# Shaping a nanobody against the bacterial ribonuclease P protein

The starting design is a 119-residue nanobody whose binding loops lie across helices, strands and loops of the protein component of bacterial ribonuclease P.

Target: MLPKANRLQKEKEFERIFNAGRWGGGAFISLKYAKNEDGGRAKIGFMVGSKVAKSAVKRNAVKRKMREVVRLLNKKGKILGGLDIIFIAKPEILGKTYHEIEEDIKFALHKAKILK

Starting design: QVQLVESGGGLVQAGGSLRLSCGASGTFSYILETGWYRQASGKQRELVASIFGGHSITYADSVKGRFTISRDNAKNTVYLQMNSLKPEDTAVYYCKADVFSRLDLYDYWGQGTQVTVSS

Computed backbone of the complex, before any changes:
């Protein structure tokens, strides 16, 4: 799991990013991201809706893979600070391997200039 | 909690047009995605069109070029303009919204509106 300091936890944090942030993404993952207010560590959230899968088990499995990819990138210092990020799965993510999810997340972050 | 109310359905002859509306009301932080689904008698409900994030639009292949989805964020209303209607478009049309609230995504459905296309 991501360290607590890197987690979006408050509804107002999500609202700010949704309302003021910029869209980005890859083939099957979308990003919404905004500058954080204090220039500190990135705070990160993950969303997988019912459009991806009706089964909560399948949605949680997808969410877990996305979190682990981002956890490892964050641990390696690859995520630029000063931004808060919401990762949102698209339906095409269902059935993708961990490696495919990793590559799309890296692509999306690189394109948004968030990947160090 | 969110309530979705559809309107604009009815009977129309083939080649005609209809415009469906779906108004959203209630308590929510952000509407992430809205869309239209349809269910013909004896068939599974299928996606017709959706808007993700207010800008990313998806259409079913069977309606591309004929239907247009749009959203009025100020009114929290989504529209489906249906042109060049065919008998195969006959179905109950349902509005769906994926809503961020209470730190999660929740989906809501309308009750549906009947569209009938006669030859």
């Amino acid at each position: 799991m991501l360290p607590k300091a890197n987690r979006l936890q408050k509804e107002k944090e999500f609202e700010r990013i949704f309302n003021a942030g910029r869209w980005g993404g890859g083939a099957f993952i979308s990003l919404k991201y905004a500058k954080n207010e204090d220039g500190g560590r990135a705070k990160i959230g993950f969303m997988v809706g019912s459009k991806v899968a009706k089964s909560a088990v399948k949605r949680n499995a997808v969410k877990r893979k996305m979190r682990e990819v981002v956890r490892l990138l964050n641990k390696k210092g690859k995520i630029l600070g000063g931004l808060d990020i919401i990762f949102i799965a698209k339906p095409e993510i269902l059935g993708k391997t961990y490696h495919e999810i990793e590559e799309d997340i890296k692509f999306a972050l690189h394109k948004a200039k968030i990947l160090k | 909690q969110v309530q979705l109310v559809e309107s604009g359905g009815g009977l129309v002859q083939a080649g005609g047009s209809l415009r469906l509306s779906c108004g959203a009301s209630g308590t929510f932080s952000y509407i992430l995605e809205t869309g239209w689904y349809r269910q013909a008698s004896g068939k599974q409900r299928e996606l017709v069109a959706s808007i993700f994030g207010g800008h990313s639009i998806t259409y079913a292949d069977s309606v591309k070029g004929r239907f247009t989805i749009s959203r009025d964020n100020a009114k929290n209303t989504v529209y489906l303009q249906m042109n060049s209607l065919k008998p195969e478009d006959t179905a109950v049309y349902y509005c769906k919204a994926d809503v961020f609230s209470r730190l999660d995504l929740y989906d809501y459905w309308g009750q549906g509106t009947q569209v009938t296309v006669s030859s």

Numbering runs sequentially along each chain rather than by an antibody scheme, and residues are the nanobody's unless marked as the target's. Every structure and binding outcome here is computed, with nothing measured.

In CDR1, Ser29 hydrogen-bonds to target Glu11 and Glu15, Tyr30 rests against target Phe18, and Glu33 forms a salt bridge with target Lys51. Leu32 joins Phe52 and His55 of CDR2 around target Trp23. In CDR3, Phe100 lies among target Glu11, Phe14, Phe18 and Met47, with Leu103 and Leu105 covering neighbouring surface, while Asp107 hydrogen-bonds to target Ser50.

## Mutant 1

Changing Tyr30 to Val and Leu105 to Ile is predicted to impair binding. Val30 still meets target Phe18, and Ile105 still meets target Met47 and Gly49, but Leu32 shifts from target Ile88 to Phe18. The beta-branched replacements may fit the same surfaces less well. The starting design remains the current lead.

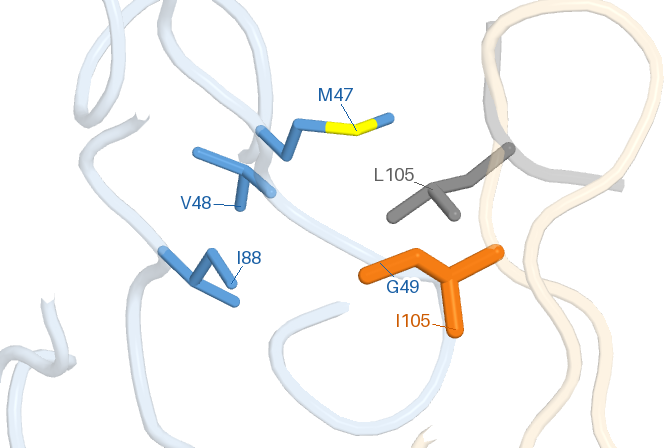
Leu105 to Ile, with the old side chain gray, the new one orange, and target Met47, Val48, Gly49 and Ile88 blue. Here and below, any dashes link polar atoms that lie close in one sampled model; the description keeps to bonds found in a majority of the models.

## Mutant 2

Gly53 to Arg, Phe100 to Leu and Asp104 to Ser are together predicted to be very harmful. The mutant cannot be placed reliably on the target, so its contacts are unknown. Losing the central Phe100 ring or crowding target Trp23 with arginine could each be responsible.

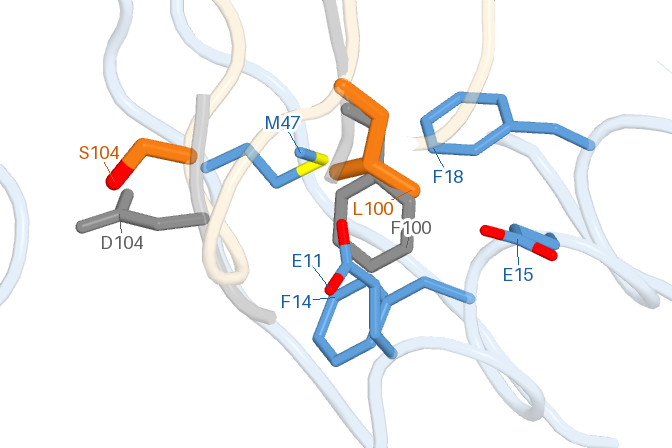
Phe100 to Leu and Asp104 to Ser, with target Glu11, Phe14, Phe18 and Met47.

## Mutant 3

The combination of Phe52 to Tyr, Gly54 to Ser and Asp104 to Arg is predicted to improve binding. Tyr52 keeps the ring against target Trp23 and Ser30 and adds a hydrogen bond to that serine. Ser54 gains one to target Trp23, while position 104 only grazes target Met47 before and after. The new CDR2 bonds are a plausible cause, though no edit is isolated. This mutant becomes the current lead.

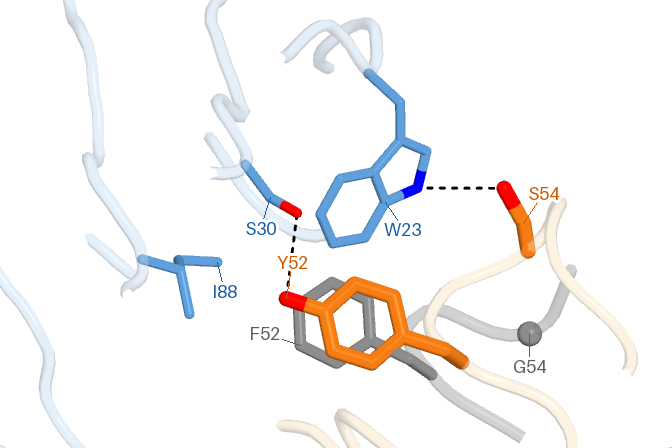
Phe52 to Tyr and Gly54 to Ser, with target Trp23, Ser30 and Ile88.

## Mutant 4

Ser29 to Arg with Arg102 to Lys is predicted to be harmful. Arg29 replaces a hydrogen bond to target Glu11 with salt bridges to target Glu11 and Glu15, and position 102 keeps its backbone bond to target Glu11. The charge pairs look attractive, but may not repay the cost of ordering and desolvating a long side chain.

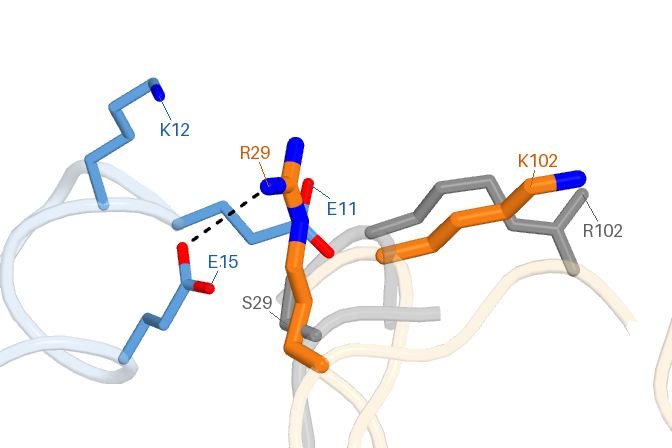
Ser29 to Arg and Arg102 to Lys, with target Glu11, Lys12 and Glu15.

## Mutant 5

This mutant carries Ser54 to His, Leu103 to Ser and Arg104 to Tyr, and is predicted to impair binding severely. No dependable bound arrangement emerges. In the current lead, Leu103 covers target Glu11 and Phe14, a job that small, polar serine probably does poorly, although the other edits may contribute.

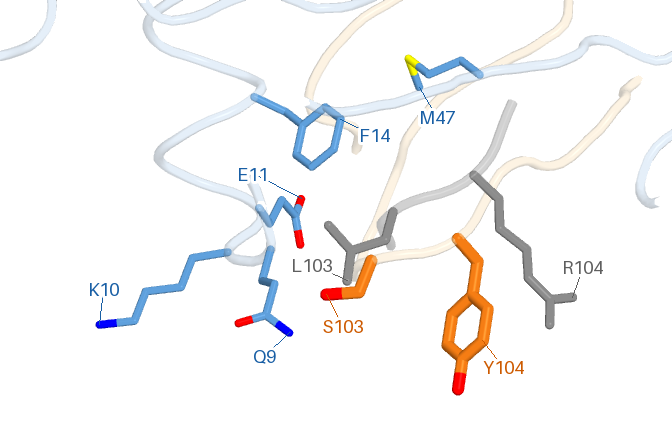
Leu103 to Ser and Arg104 to Tyr, with target Lys10, Glu11, Phe14 and Met47.

## Mutant 6

Pairing Leu32 to Ile with Asp98 to Glu is predicted to be helpful. Ile32 stays on target Trp23 and trades target Ile88 for Phe18. In CDR3, Asp98 hardly reaches target Lys51, whereas Glu98 lies against it and forms a salt bridge. The extra methylene apparently brings the charge within range. Both edits pass into the current lead.

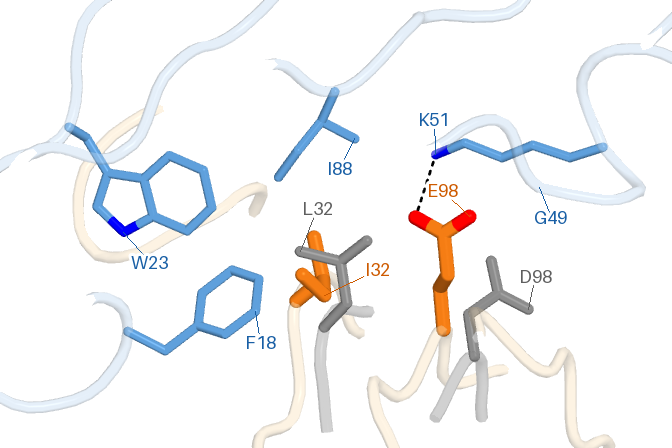
Leu32 to Ile and Asp98 to Glu, with target Phe18, Trp23, Lys51 and Ile88.

## Mutant 7

Together, Tyr52 to Trp, Arg102 to Lys and Arg104 to Lys are predicted to impair binding. Trp52 keeps the contacts with target Trp23 and Ser30 and reaches target Lys90, but loses the hydrogen bond to the serine. Neither new lysine changes its position's contacts. A larger ring may be a poor exchange for the tyrosine hydroxyl.

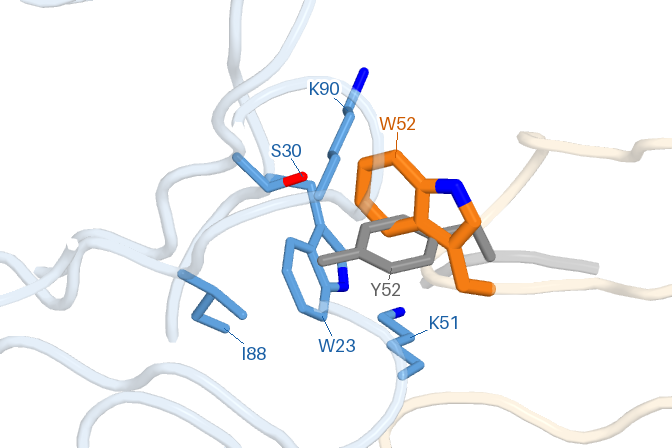
Tyr52 to Trp, with target Trp23, Ser30 and Lys90.

## Mutant 8

Editing CDR2 with Tyr52 to Phe, Gly53 to Ala and Ser54 to Ile is predicted to be harmful. Ala53 gains contact with target Trp23. Ser54 by now only brushes that ring, and Ile54 finds no steady partner. Phe52 preserves the packing but cannot hydrogen-bond to target Ser30, again suggesting that the hydroxyl matters.

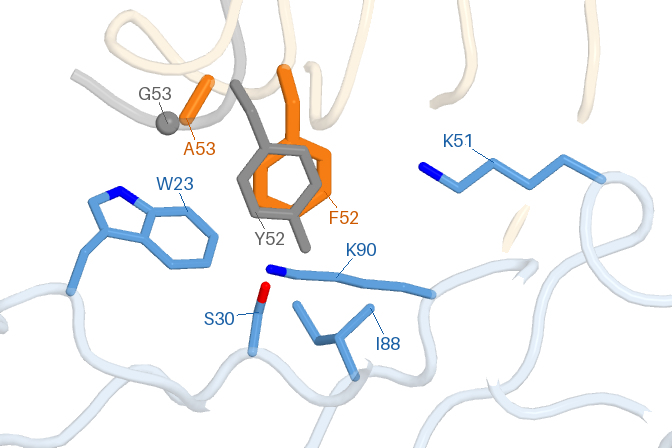
Tyr52 to Phe and Gly53 to Ala, with target Trp23, Ser30 and Ile88.

## Mutant 9

Glu33 to Gln, Phe100 to Tyr and Arg104 to Leu are predicted to impair binding greatly. Neutral Gln33 gives up the salt bridge to target Lys51, while position 104 stays marginal. Tyr100 gains a hydrogen bond to the backbone of target Glu11, and Tyr30 gains one to target Lys32. However, Ser29 loses its bond to target Glu11, and Tyr52 loses both its packing against target Trp23 and its bond to target Ser30. These losses seem to outweigh the gains.

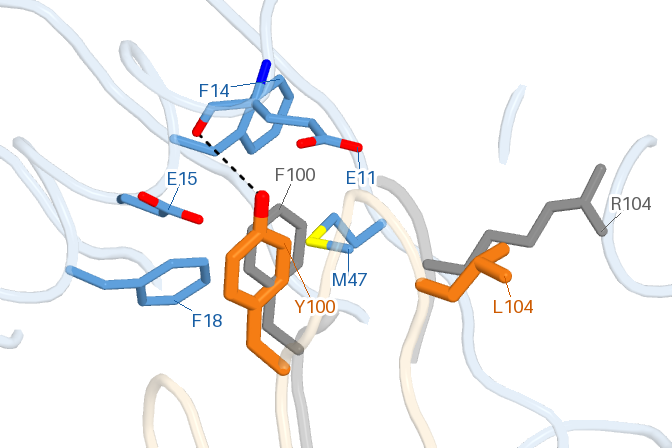
Phe100 to Tyr and Arg104 to Leu, with target Glu11, Phe14, Phe18 and Met47.

## Mutant 10

Combining Glu98 to Ser with Arg102 to Tyr is predicted to be strongly harmful. Short, uncharged Ser98 loses the salt bridge to target Lys51, a likely cause. Tyr102 keeps the backbone bond to target Glu11 and Leu103 adds another, but Arg104 now sits near target Arg59, where like charges may repel.

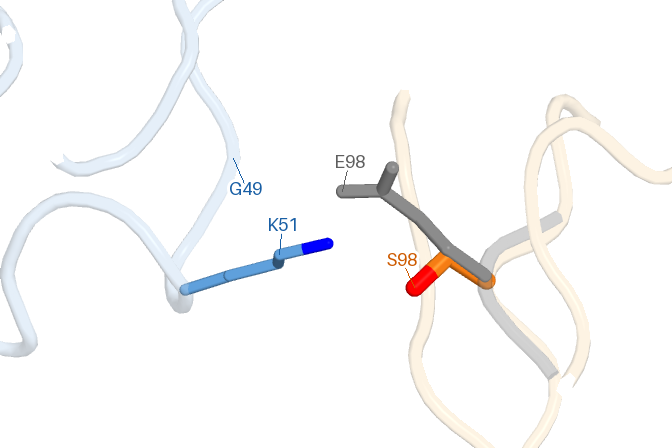
Glu98 to Ser, with target Gly49 and Lys51.

## Mutant 11

Here Ser29 to Met accompanies Arg102 to Trp, and the pair is predicted to impair binding sharply. Met29 touches target Glu11 and Glu15 but lacks serine's hydrogen bonds to them. Trp102 retains the backbone bond to target Glu11, while Phe100 loses contact with that residue. This acidic helix face may prefer a small hydrogen-bond donor at position 29.

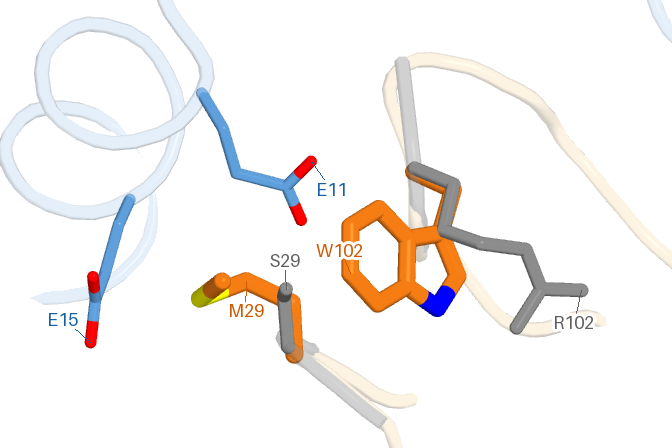
Ser29 to Met and Arg102 to Trp, with target Glu11 and Glu15.

## Mutant 12

In CDR3, Val99 to Leu, Ser101 to Arg and Tyr106 to Asp are predicted to improve binding. Positions 99 and 101 make little or no target contact either way. Unlike the unengaged tyrosine, Asp106 hydrogen-bonds to target Ser50, taking over from Asp107, and Leu105 gains a backbone-to-backbone bond with the same serine.

Better seating on this target loop may outweigh two apparent costs: Ser29 loses its bond to target Glu11, and Arg104 approaches target Arg59. The current lead takes on all three edits.

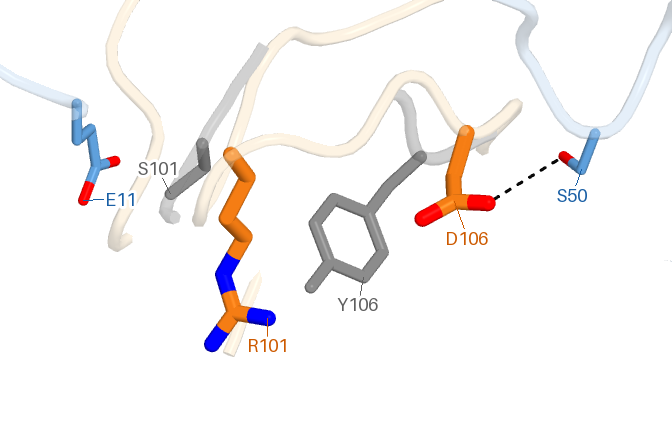
Ser101 to Arg and Tyr106 to Asp, with target Glu11 and Ser50.

## Mutant 13

The set of Tyr30 to Leu, Phe100 to Trp and Arg104 to Ile is predicted to be very harmful. The modelled complex is too uncertain to interpret. Tryptophan may be too bulky for the site Phe100 fills, and leucine may not replace the Tyr30 ring against target Phe18 and Trp23.

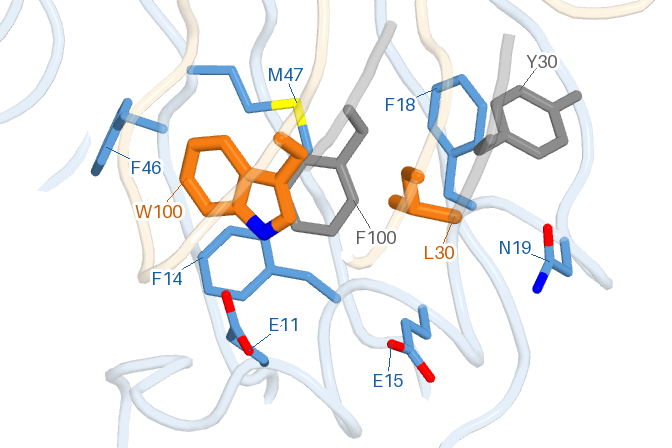
Phe100 to Trp and Tyr30 to Leu, with target Glu11, Phe14, Phe18 and Met47.

## Mutant 14

Introducing Ser54 to Trp, Glu98 to Tyr and Arg104 to Asp is predicted to impair binding. Trp54 gains packing against target Trp23, and Asp104 removes the like-charge pairing with target Arg59. Tyr98, however, touches target Lys51 without a salt bridge, and the nanobody's Lys96 now lies close to that positive charge. Poorer charge balance here probably outweighs the gains.

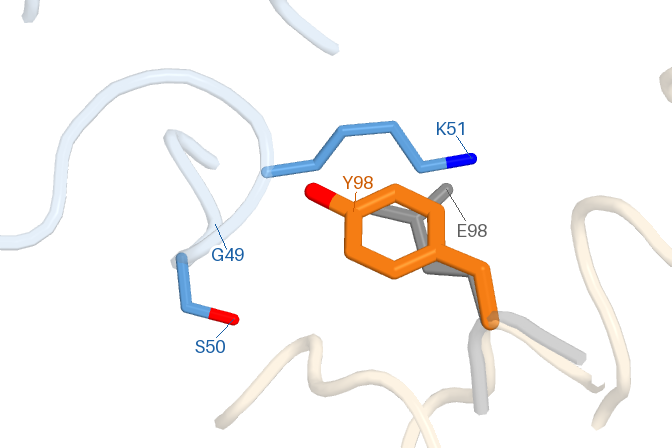
Glu98 to Tyr, with target Gly49, Ser50 and Lys51.

## Mutant 15

Tyr52 to Lys, Ser54 to Asn and Asp106 to Thr are predicted to be severely harmful. Lys52 loses the ring's contacts with target Trp23 and Lys90 and only skims target Ser30. Asn54 has no lasting partner, Tyr30 leaves target Trp23, and Thr106 drops the hydrogen bond to target Ser50. Separate parts of the interface appear to suffer at once.

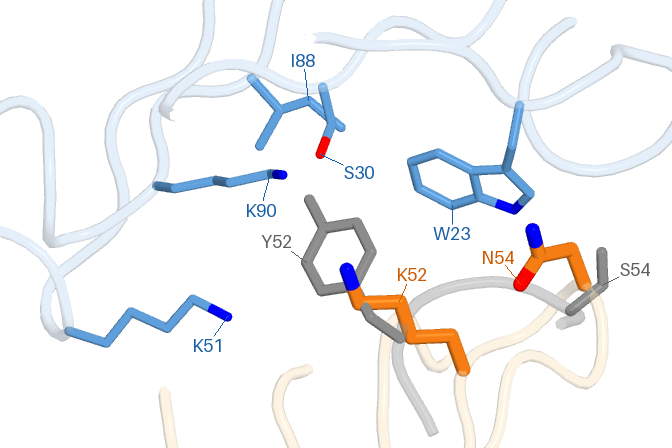
Tyr52 to Lys and Ser54 to Asn, with target Trp23, Ser30 and Lys90.

## Mutant 16

Changing Tyr52 to Asn and Leu103 to His is predicted to impair binding greatly. His103 keeps leucine's partners, reaches target Lys10 and adds hydrogen bonds to target Glu11, while Ser54 settles against target Trp23. Asn52, though, holds none of tyrosine's contacts. The added bonds may not compensate for the missing ring, or histidine may itself suit the site poorly.

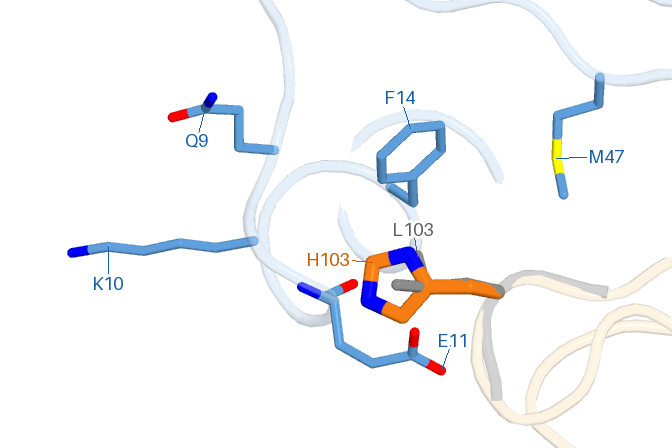
Leu103 to His, with target Lys10, Glu11 and Phe14.

## Mutant 17

Made together, Arg102 to Gly, Leu103 to Phe and Arg104 to Ile are predicted to be highly harmful. Gly102 keeps the backbone bond to target Glu11, Phe103 extends the packing to target Gln9 and Lys10, and Ile104 removes the charge near target Arg59. These contacts do not explain the outcome, though glycine might loosen the loop.

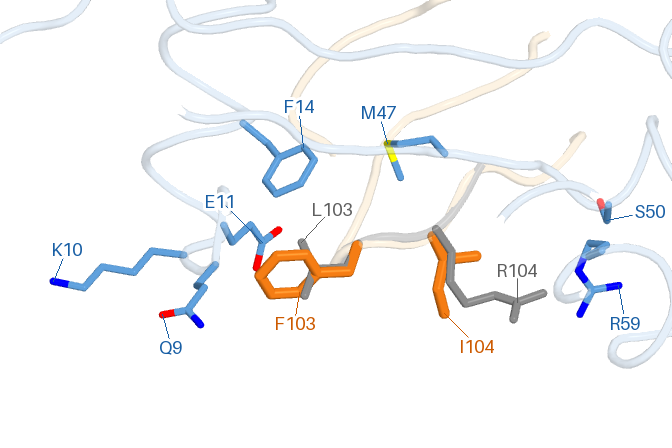
Leu103 to Phe and Arg104 to Ile, with target Gln9, Lys10, Phe14 and Arg59.

## The resulting design

Mutant 12 is the best overall, with a confidently modelled interface and much better predicted binding than the start. It carries Phe52 to Tyr, Gly54 to Ser and Asp104 to Arg from mutant 3, Leu32 to Ile and Asp98 to Glu from mutant 6, and its own Val99 to Leu, Ser101 to Arg and Tyr106 to Asp.

Final design: QVQLVESGGGLVQAGGSLRLSCGASGTFSYIIETGWYRQASGKQRELVASIYGSHSITYADSVKGRFTISRDNAKNTVYLQMNSLKPEDTAVYYCKAELFRRLRLDDYWGQGTQVTVSS

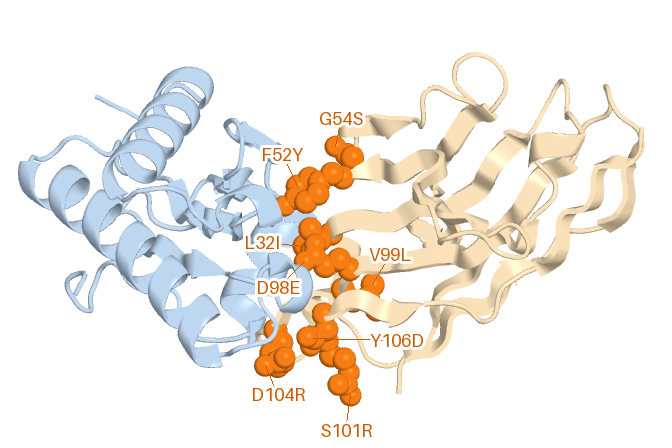
The whole final complex, with the target pale blue, the nanobody pale orange and side chains that differ from the start as orange spheres.

## What this target wants from a binder

Because every mutant combines edits, preferences at single positions are inferences. The predictions favor an aromatic and aliphatic core: Phe100 against target Phe14, Phe18 and Met47, flanked by Leu103 and Leu105, with Tyr30 and Ile32 on target Phe18 and Trp23. At position 52 they favor tyrosine, which both covers target Trp23 and hydrogen-bonds to target Ser30.

Around this core, they favor polar groups of suitable reach: Glu33 and Glu98 for target Lys51, Asp106 and the Leu105 backbone for target Ser50, and a small Ser29 for target Glu15. Arg102 bonds to target Glu11 through its backbone, yet every mutant replacing it fares worse.

The predictions argue against resizing Phe100, removing the ring or hydroxyl of Tyr52, neutralizing the acids beside target Lys51, or lengthening residue 29. Extra contacts elsewhere do not rescue predicted binding in mutants that give up these features.